# Fitting an antibody to a RelE/ParE toxin

A tryptophan in a loop is the most distinctive residue of this site on a bacterial type II toxin-antitoxin toxin of the RelE/ParE family. The site also takes in a helix and the toxin's C-terminal stretch.

Target: MKIDAGPGKRLQKKLVQIDAAERLEDLRAPPGNHLEKLSGDRAGQYSIRINDQWRICFQWRASDAFEVEITDYH

Starting antibody Fv: VH: EVQLQESGPGLVQPSQSLSITCTVSGFSLTKYIVHWVRQSPGKGLEWLGVIGDAGGTIYNAAFISRLSISKDNSKSQVFFKMNSLQTNDTAIYFCVRSNSLLIGLDYWGQGTLVTVSA VL: DVLMTQTPLSLPVSLGDQASISCRSSQTVYLKKIGNLLEWYLQKPGQSPKLLIYKGTNRESGVPDRFSGSGSGTDFTLKISRVEAADLGVYYCFQGLHFPQTFGGGTKLEIK

Co-folded model of the target and the binder:
Amino acid sequence: MKIDAGPGKRLQKKLVQIDAAERLEDLRAPPGNHLEKLSGDRAGQYSIRINDQWRICFQWRASDAFEVEITDYH
Amino acid sequence: EVQLQESGPGLVQPSQSLSITCTVSGFSLTKYIVHWVRQSPGKGLEWLGVIGDAGGTIYNAAFISRLSISKDNSKSQVFFKMNSLQTNDTAIYFCVRSNSLLIGLDYWGQGTLVTVSA
Amino acid sequence: DVLMTQTPLSLPVSLGDQASISCRSSQTVYLKKIGNLLEWYLQKPGQSPKLLIYKGTNRESGVPDRFSGSGSGTDFTLKISRVEAADLGVYYCFQGLHFPQTFGGGTKLEIK
């Protein structure tokens, strides 16, 4: 039997965290977010980690997140 | 032109496994994600799970014990396997493209009817 | 699981009428920074569903402007001005915030 803590539930929790953040630095906590500035094809975006396979990517301006996407790690 | 096409067995006996292949064209599986959705008279449309561009999966908890989704990017194919079928698993099964989990299901395959009959 | 309740189940109309379809979710599908994770689909007879509206109000490319979505949070409405024969079929709402993602039960738009 699989535990309720699967990637779908964690994803929802992380989206709520992004929604509540007032500054980009707020997303460094908890440390498991692994807030990261992206490069290459996603230059200008940031990500926070859902698990080893999935992350949330977004742009950040002023006090808000934009263009929020959910992708997996390559 | 974006297309998805499901190929499945049609008829399955109870307790057997279902395998469906989704062949895609007009886009790369390394840039788009593929969902599986089924449609039945009793339950309507049900979201079953998704495989991401790098191969990560998320499953509907109701199906997670018997469902496996995989893919082969070089063949442009996504594979759906579900074990232990029962008659209430009779449905049309769709593979469906999206850019991400938060953006709509923009292209659907035609669907493949799977009938589970003793 | 989040329940998506659509009303009415069947909506008989005459061509040229306005049609209005309601979708209510058992939990909010709104996030302040992201918007409403609510979509509308049309399934015409013998066809697969086709995306009409995403994020509650945005029309997908190629969808006529006589389709409009409105609402927020838990209550959403799809309106169709001047119904055409091509609009007949079953309309579904869908929420993408909560997992499993879930569809409504459908509203059949049909001729009186």
């Amino acid at each position: 039997m699989k535990i309720d803590a699967g990637p779908g539930k964690r994803l929802q929790k992380k989206l709520v965290q992004i929604d509540a953040a007032e500054r980009l630095e707020d997303l460094r906590a908890p440390p498991g977010n692994h807030l990261e500035k992206l490069s290459g094809d996603r230059a200008g975006q940031y990500s926070i980690r859902i698990n080893d396979q999935w992350r949330i990517c977004f742009q950040w301006r002023a006090s808000d997140a934009f263009e929020v996407e959910i992708t997996d790690y390559h | 032109e974006v297309q998805l096409q499901e190929s499945g067995p049609g008829l399955v006996q109870p307790s057997q496994s279902l395998s469906i292949t989704c062949t895609v064209s007009g886009f790369s599986l390394t840039k788009y994600i593929v969902h599986w959705v089924r449609q039945s008279p009793g339950k309507g449309l049900e979201w079953l799970g998704v495989i991401g561009d790098a191969g990560g999966t998320i499953y509907n908890a109701a199906f997670i014990s018997r469902l496996s989704i995989s893919k082969d990017n070089s063949k442009s194919q996504v594979f759906f396997k579900m074990n232990s079928l029962q008659t209430n698993d009779t449905a049309i099964y769709f593979c469906v493209r999206s850019n991400s989990l938060l953006i709509g299901l923009d292209y659907w395959g035609q669907g493949t009817l799977v009938t589970v009959s003793a | 699981d989040v329940l998506m309740t659509q009303t009415p189940l069947s909506l008989p109309v005459s061509l040229g009428d306005q049609a209005s379809i309601s979708c209510r979710s058992s939990q909010t599908v709104y996030l302040k920074k992201i918007g409403n994770l609510l979509e509308w689909y049309l399934q015409k007879p013998g066809q697969s569903p086709k995306l009409l509206i995403y994020k509650g109000t945005n029309r997908e490319s190629g969808v006529p402007d006589r389709f409009s979505g409105s609402g927020s949070g838990t209550d959403f409405t799809l309106k169709i001005s001047r119904v055409e024969a091509a609009d007949l079929g079953v309309y579904y709402c869908f929420q993408g915030l909560h997992f499993p993602q879930t569809f409504g039960g459908g509203t059949k738009l049909e001729i009186k």

All structures and binding effects here were computed, and none was measured. Numbering runs sequentially along each chain, not by an antibody scheme. Antibody residues are marked heavy-chain or light-chain, and the rest are the toxin's. Each mutant was built on and compared with the current lead, initially the starting Fv.

## CDR-H2 and the light-chain loops

The first mutant combined heavy-chain G56P with light-chain L31K. The glycine's backbone had hydrogen-bonded to Asp72, and the leucine had rested on Leu15 and Asp19. Computed binding went down sharply, and no reliable pose emerged. Proline lacks an amide hydrogen and lysine brings charge to a partly greasy patch, so either could have been responsible.

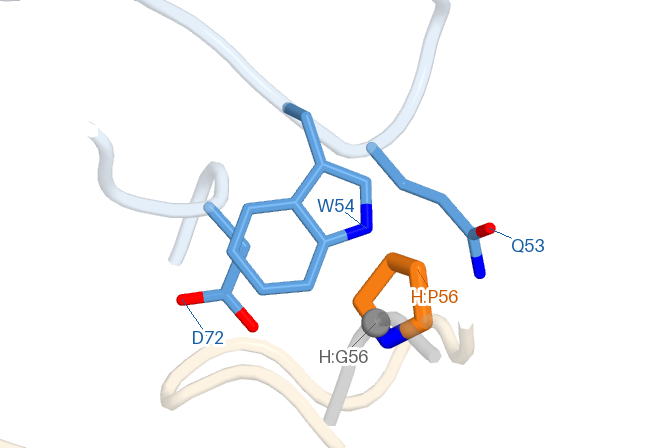
Heavy-chain G56P laid onto the earlier pose near Gln53, Trp54 and Asp72, with the old side chain gray, the new one orange and toxin residues blue. In every panel, a dashed line is a polar contact in that particular model; a bond that most other predictions lack is treated as absent in the text.

Next came heavy-chain I58S and light-chain I34F, replacing isoleucines that touched Pro7 and Trp54, and Leu15 and Val68, respectively. Computed binding went up, making this the current lead. The serine hydrogen-bonded to Asp4, while the phenylalanine kept the old contacts and added Ile18 and Asp19. The ring plausibly covered the helix better, though the two changes were not separated.

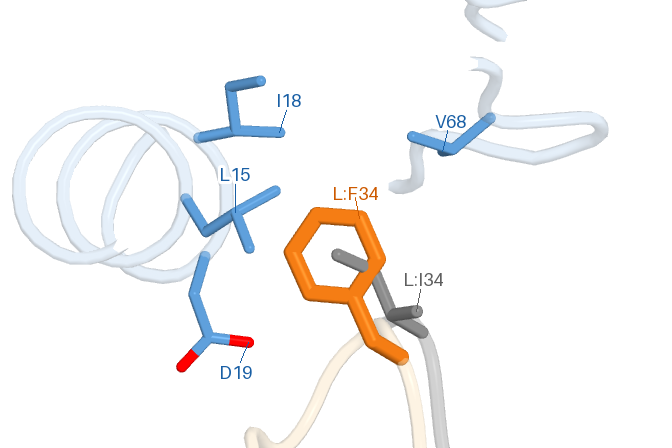
Light-chain I34F with Leu15, Ile18, Asp19 and Val68.

Heavy-chain A54K, at an alanine that touched Asp72 and bonded to it through the backbone, was paired with light-chain L97Y, at a leucine lying against Gln12. Computed binding went down. Both new residues kept those contacts, and the lysine formed no salt bridge. Heavy-chain Ser58 lost its bond to Asp4, but the contacts offered little other explanation.

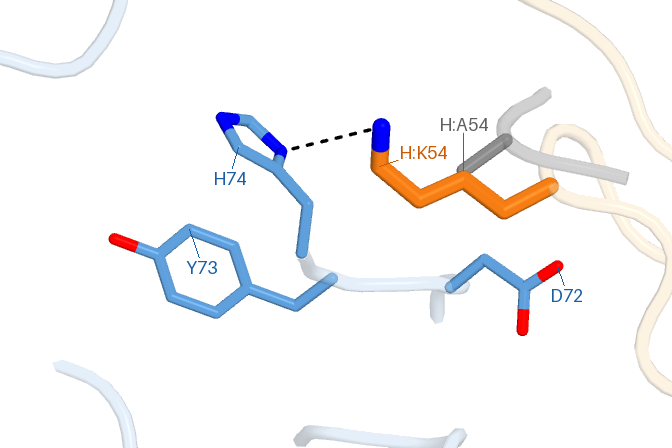
Heavy-chain A54K beside Asp72, Tyr73 and His74.

Light-chain F34G and L97I altered the ring covering Leu15, Ile18, Asp19 and Val68 and the leucine at Gln12. The result was a steep drop in computed binding, with no dependable pose. Glycine probably left a hydrophobic patch bare, although the isoleucine may have contributed.

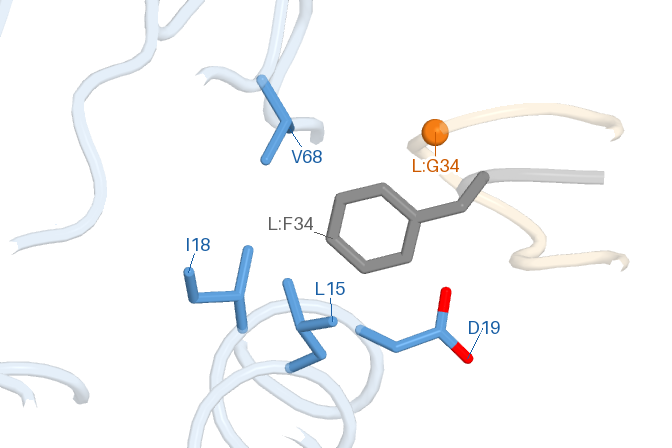
Light-chain F34G with Leu15, Ile18, Asp19 and Val68.

## The C-terminal stretch and the helix

Heavy-chain A54K returned alongside heavy-chain S100K and light-chain H98S. The alanine had sat on Asp72, the serine had bonded to Ile70's backbone, and the histidine had touched Gln12. Computed binding fell. Heavy-chain Lys54 reached His74, and heavy-chain Lys100 met Glu69 and bonded to Ile70 but lay near Arg42. Light-chain Ser98 only grazed Gln12. Charge repulsion and lost packing may have outweighed the additions.

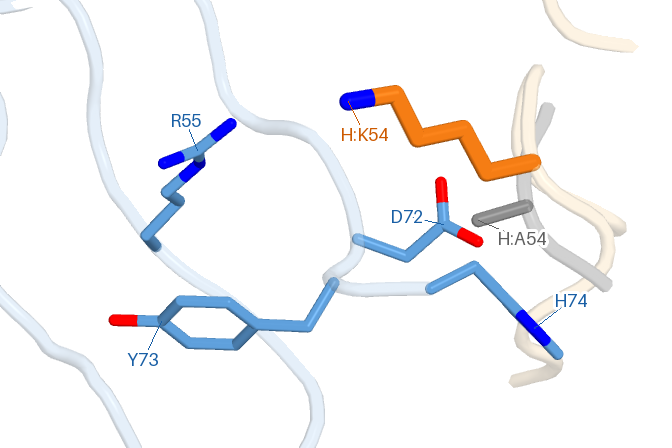
Heavy-chain A54K among Arg55, Asp72, Tyr73 and His74.

Light-chain L31D and F99H replaced a leucine on Leu15 and Asp19 and a phenylalanine on Gly8. Computed binding went far down, and the model could not settle on a pose. Both changes made helix contacts more polar, and the aspartate may also have repelled Asp19.

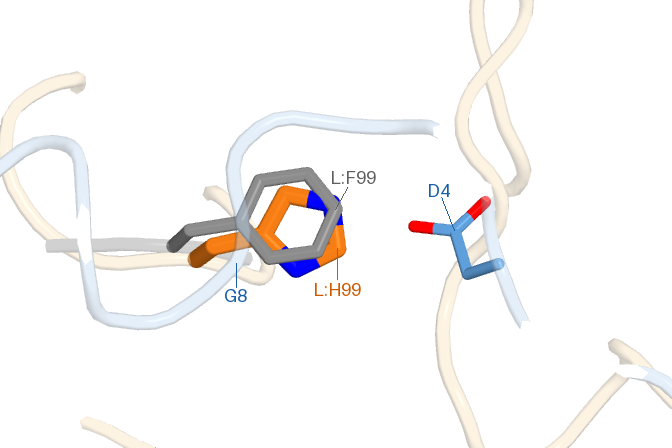
Light-chain F99H laid onto the earlier pose near Asp4 and Gly8.

Heavy-chain V50W enlarged a valine touching Trp54, while light-chain F34I undid the earlier change at Leu15, Ile18, Asp19 and Val68. This mutant's computed binding was lower. The tryptophan added Pro7 and Ile70, but the isoleucine gave up Ile18 and Asp19. That fitted a preference for the ring, without excluding crowding by the tryptophan.

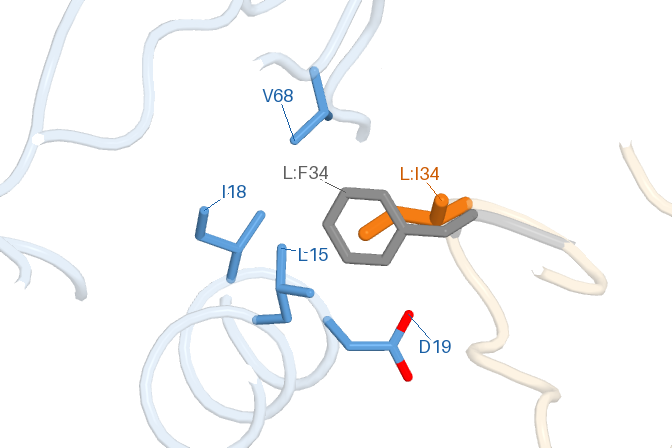
Light-chain F34I against Leu15, Ile18, Asp19 and Val68.

The next mutant carried heavy-chain D53Y and S58I plus light-chain Y30F. The aspartate had hydrogen-bonded to Thr71 and, through its backbone, to Asp72, whose like charge lay close by. The serine had bonded to Asp4, and the tyrosine had no lasting contact. Computed binding went up by a large margin, and this became the current lead.

Heavy-chain Tyr53 lay against Thr71 and Tyr73 and kept the backbone bond. Heavy-chain Ile58 regained Pro7 and Trp54, while light-chain Phe30 made no steady contact. Elsewhere, light-chain Leu31 picked up Val16. Trading repulsion for aromatic packing was a likely benefit, but no change was tested alone.

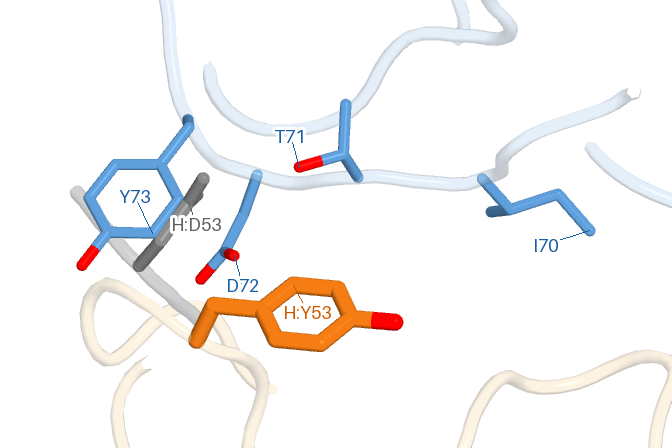
Heavy-chain D53Y with Ile70, Thr71, Asp72 and Tyr73.

Heavy-chain Y53S then replaced that ring on Thr71 and Tyr73, together with light-chain L97V at Gln12 and light-chain F99W at Gly8 and Leu11. Down went computed binding, by a lot. The serine and valine hardly reached the toxin. The tryptophan kept Gly8, added Lys9 and a backbone bond to Gln12, and left Leu11. Lost packing in several places was the probable cost.

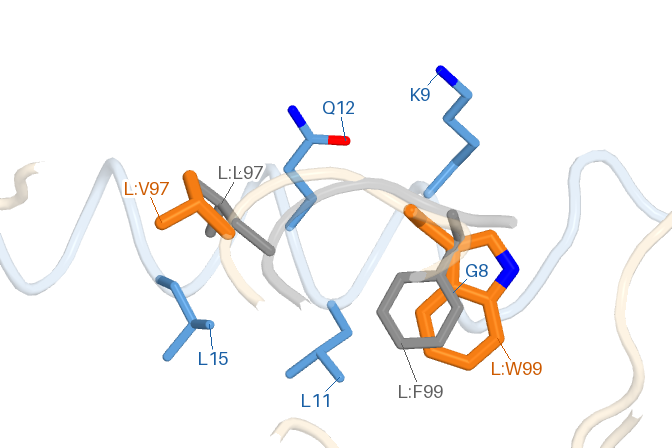
Light-chain F99W and L97V near Gly8, Lys9, Leu11, Gln12 and Leu15.

## CDR-L1 and the loop around Asp72

Heavy-chain Y53T and light-chain F34P exchanged the rings on Thr71 and Tyr73 and on Leu15, Ile18 and Val68. Computed binding dropped heavily. The threonine kept the backbone bond and added another hydrogen bond to Asp72, while the proline held no steady contact. The extra bond apparently could not replace two packed surfaces.

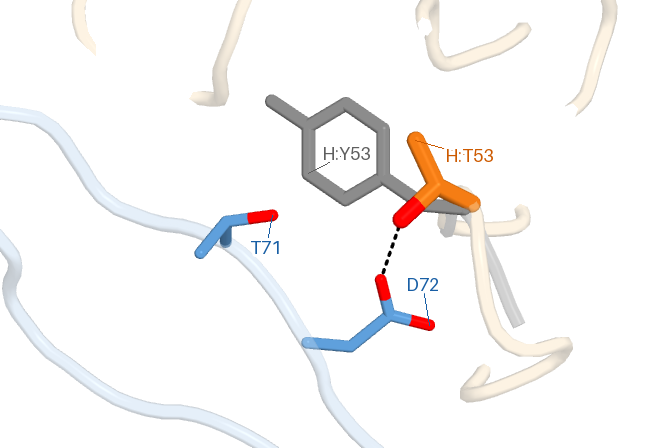
Heavy-chain Y53T at Thr71 and Asp72, with the old binder laid onto the new pose.

Light-chain K32E, K33N and F34L changed neighboring residues. Both lysines had backbone bonds to Asp19. The second also bonded to the backbones of Ile18, Ala21 and Ser63 and touched Asp64, while the phenylalanine covered Leu15, Ile18 and Val68. Computed binding declined. The glutamate put negative charge near Asp19, the asparagine contacted only Asp19, and the leucine missed Ile18. Lysine's reach and charge probably suited this acidic pocket better.

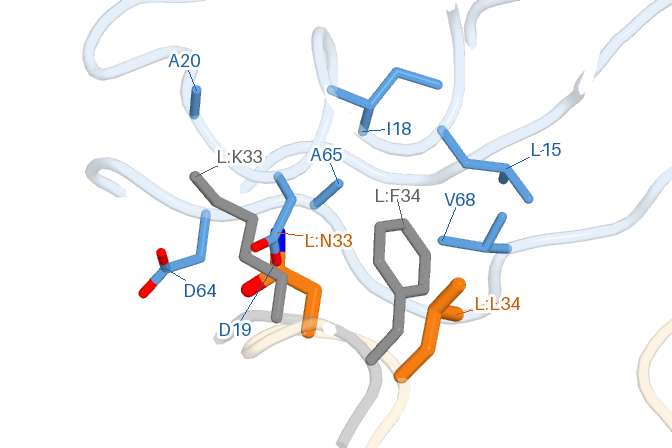
Light-chain K33N and F34L with Leu15, Ile18, Asp19, Ala20, Asp64, Ala65 and Val68.

Heavy-chain G55P and Y59V replaced a glycine backbone-bonded to Asp72 and a tyrosine with no consistent toxin contact. A large fall in computed binding followed. The proline lost the bond and scarcely met Asp72, and the valine made no steady contact either. Proline's missing amide hydrogen was the likeliest cause, though the tyrosine may have supported the loop.

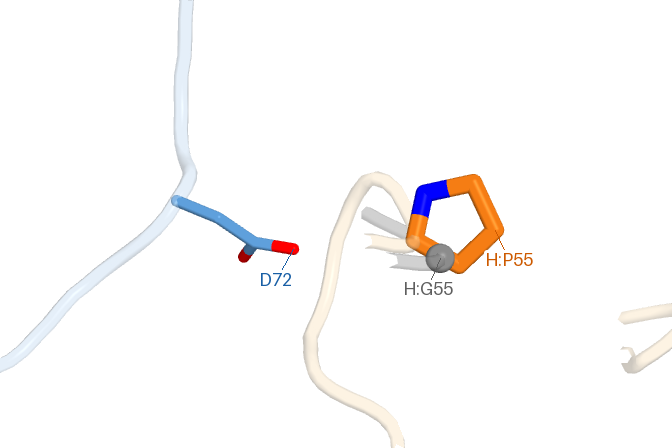
Heavy-chain G55P next to Asp72.

Heavy-chain Y53W and G55D came with light-chain L31F. The tyrosine had touched Thr71 and Tyr73, the glycine had bonded to Asp72, and the leucine had covered Leu15, Val16 and Asp19. Computed binding stayed about level, so the current lead was kept. Both backbone bonds to Asp72 survived, while the tryptophan lost Tyr73 and the phenylalanine lost Val16. Unless effects canceled, heavy-chain position 55 needed its backbone bond more than it needed glycine.

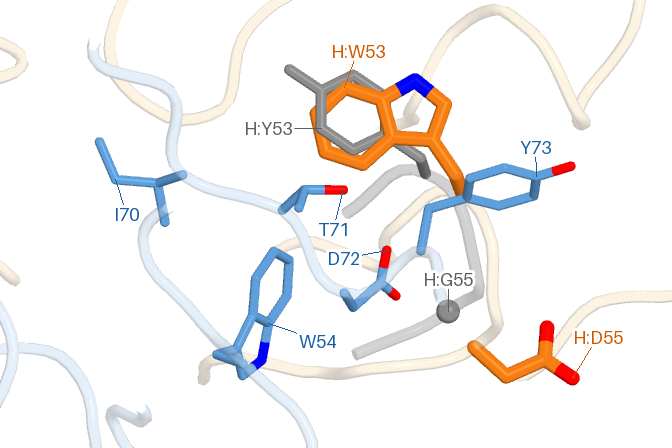
Heavy-chain Y53W and G55D near Trp54, Ile70, Thr71, Asp72 and Tyr73.

## The patch around Trp54

Heavy-chain I58W and light-chain F99W put tryptophans where isoleucine had touched Pro7 and Trp54 and phenylalanine had touched Gly8 and Leu11. Computed binding went down markedly. The heavy-chain ring spread onto Gly8, Leu11 and Ile50, while the light-chain ring kept only Gly8, and light-chain Leu97 lost Gln12. The two bulky rings may have competed for space.

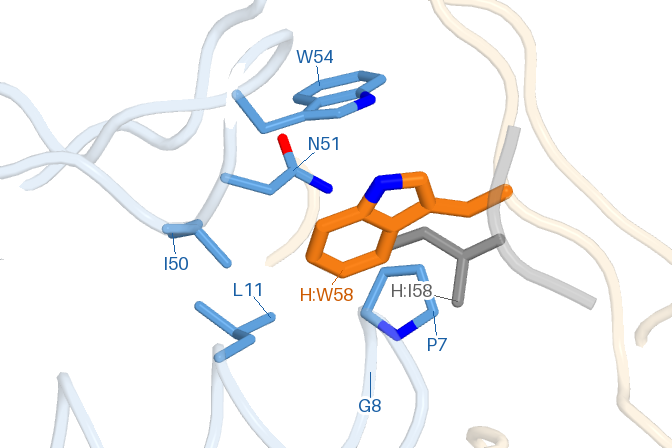
Heavy-chain I58W among Pro7, Gly8, Leu11, Ile50, Asn51 and Trp54.

Heavy-chain G56R, L101V and L102F changed a glycine bonded to Asp72, a leucine on Trp54 and Ile70, and another leucine on Ile70. This left computed binding far lower. The arginine kept the backbone bond and reached Gln53 and Trp54, the valine added Leu11, and the phenylalanine added Leu11 and Leu15. The light chain lost some helix contacts while gaining others, so the contacts did not clearly explain the fall.

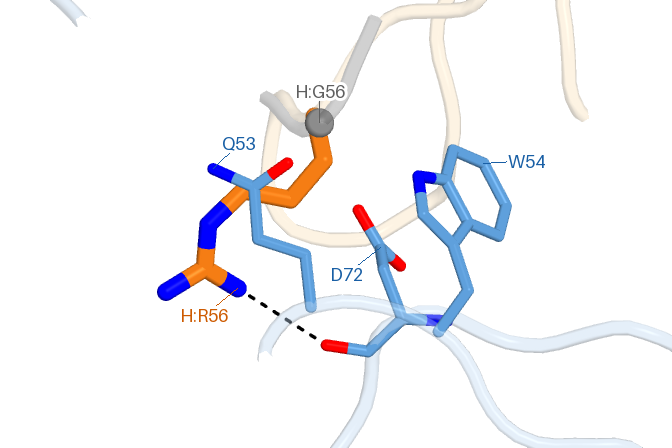
Heavy-chain G56R with Gln53, Trp54 and Asp72.

## What the toxin wants from a binder

The best design was the heavy-chain D53Y, S58I and light-chain Y30F mutant. With the isoleucine restored, it differed from the start by heavy-chain D53Y and light-chain Y30F and I34F. Its computed binding was far higher, and its interface was confidently predicted.

Final design: VH: EVQLQESGPGLVQPSQSLSITCTVSGFSLTKYIVHWVRQSPGKGLEWLGVIGYAGGTIYNAAFISRLSISKDNSKSQVFFKMNSLQTNDTAIYFCVRSNSLLIGLDYWGQGTLVTVSA VL: DVLMTQTPLSLPVSLGDQASISCRSSQTVFLKKFGNLLEWYLQKPGQSPKLLIYKGTNRESGVPDRFSGSGSGTDFTLKISRVEAADLGVYYCFQGLHFPQTFGGGTKLEIK

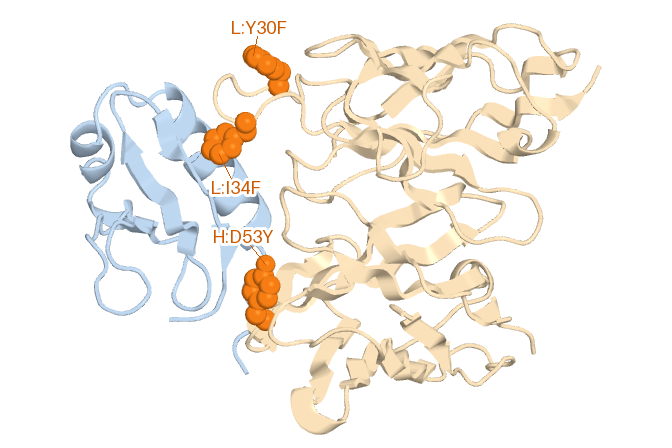
The whole final complex, with the toxin pale blue, the antibody pale orange and side chains that differ from the start as orange spheres.

Most positional preferences are inferences, because changes always came in groups. At the toxin's C-terminus, the predictions favor an aromatic residue at heavy-chain 53, alanine at 54, and a backbone across heavy-chain 53 to 56 that can hydrogen-bond to Asp72. Around Trp54 and Ile70, they favor moderate aliphatic side chains: heavy-chain Ile58, Leu101 and Leu102.

Along the helix, they favor a hydrophobic residue at light-chain 31, phenylalanines at light-chain 34 and 99, and light-chain Lys33 reaching between Asp19 and Asp64. They disfavor proline in the Asp72-binding loop, charge at light-chain 31, small residues in place of the packed rings, and extra bulk near Trp54 and Leu11, even where it adds contacts.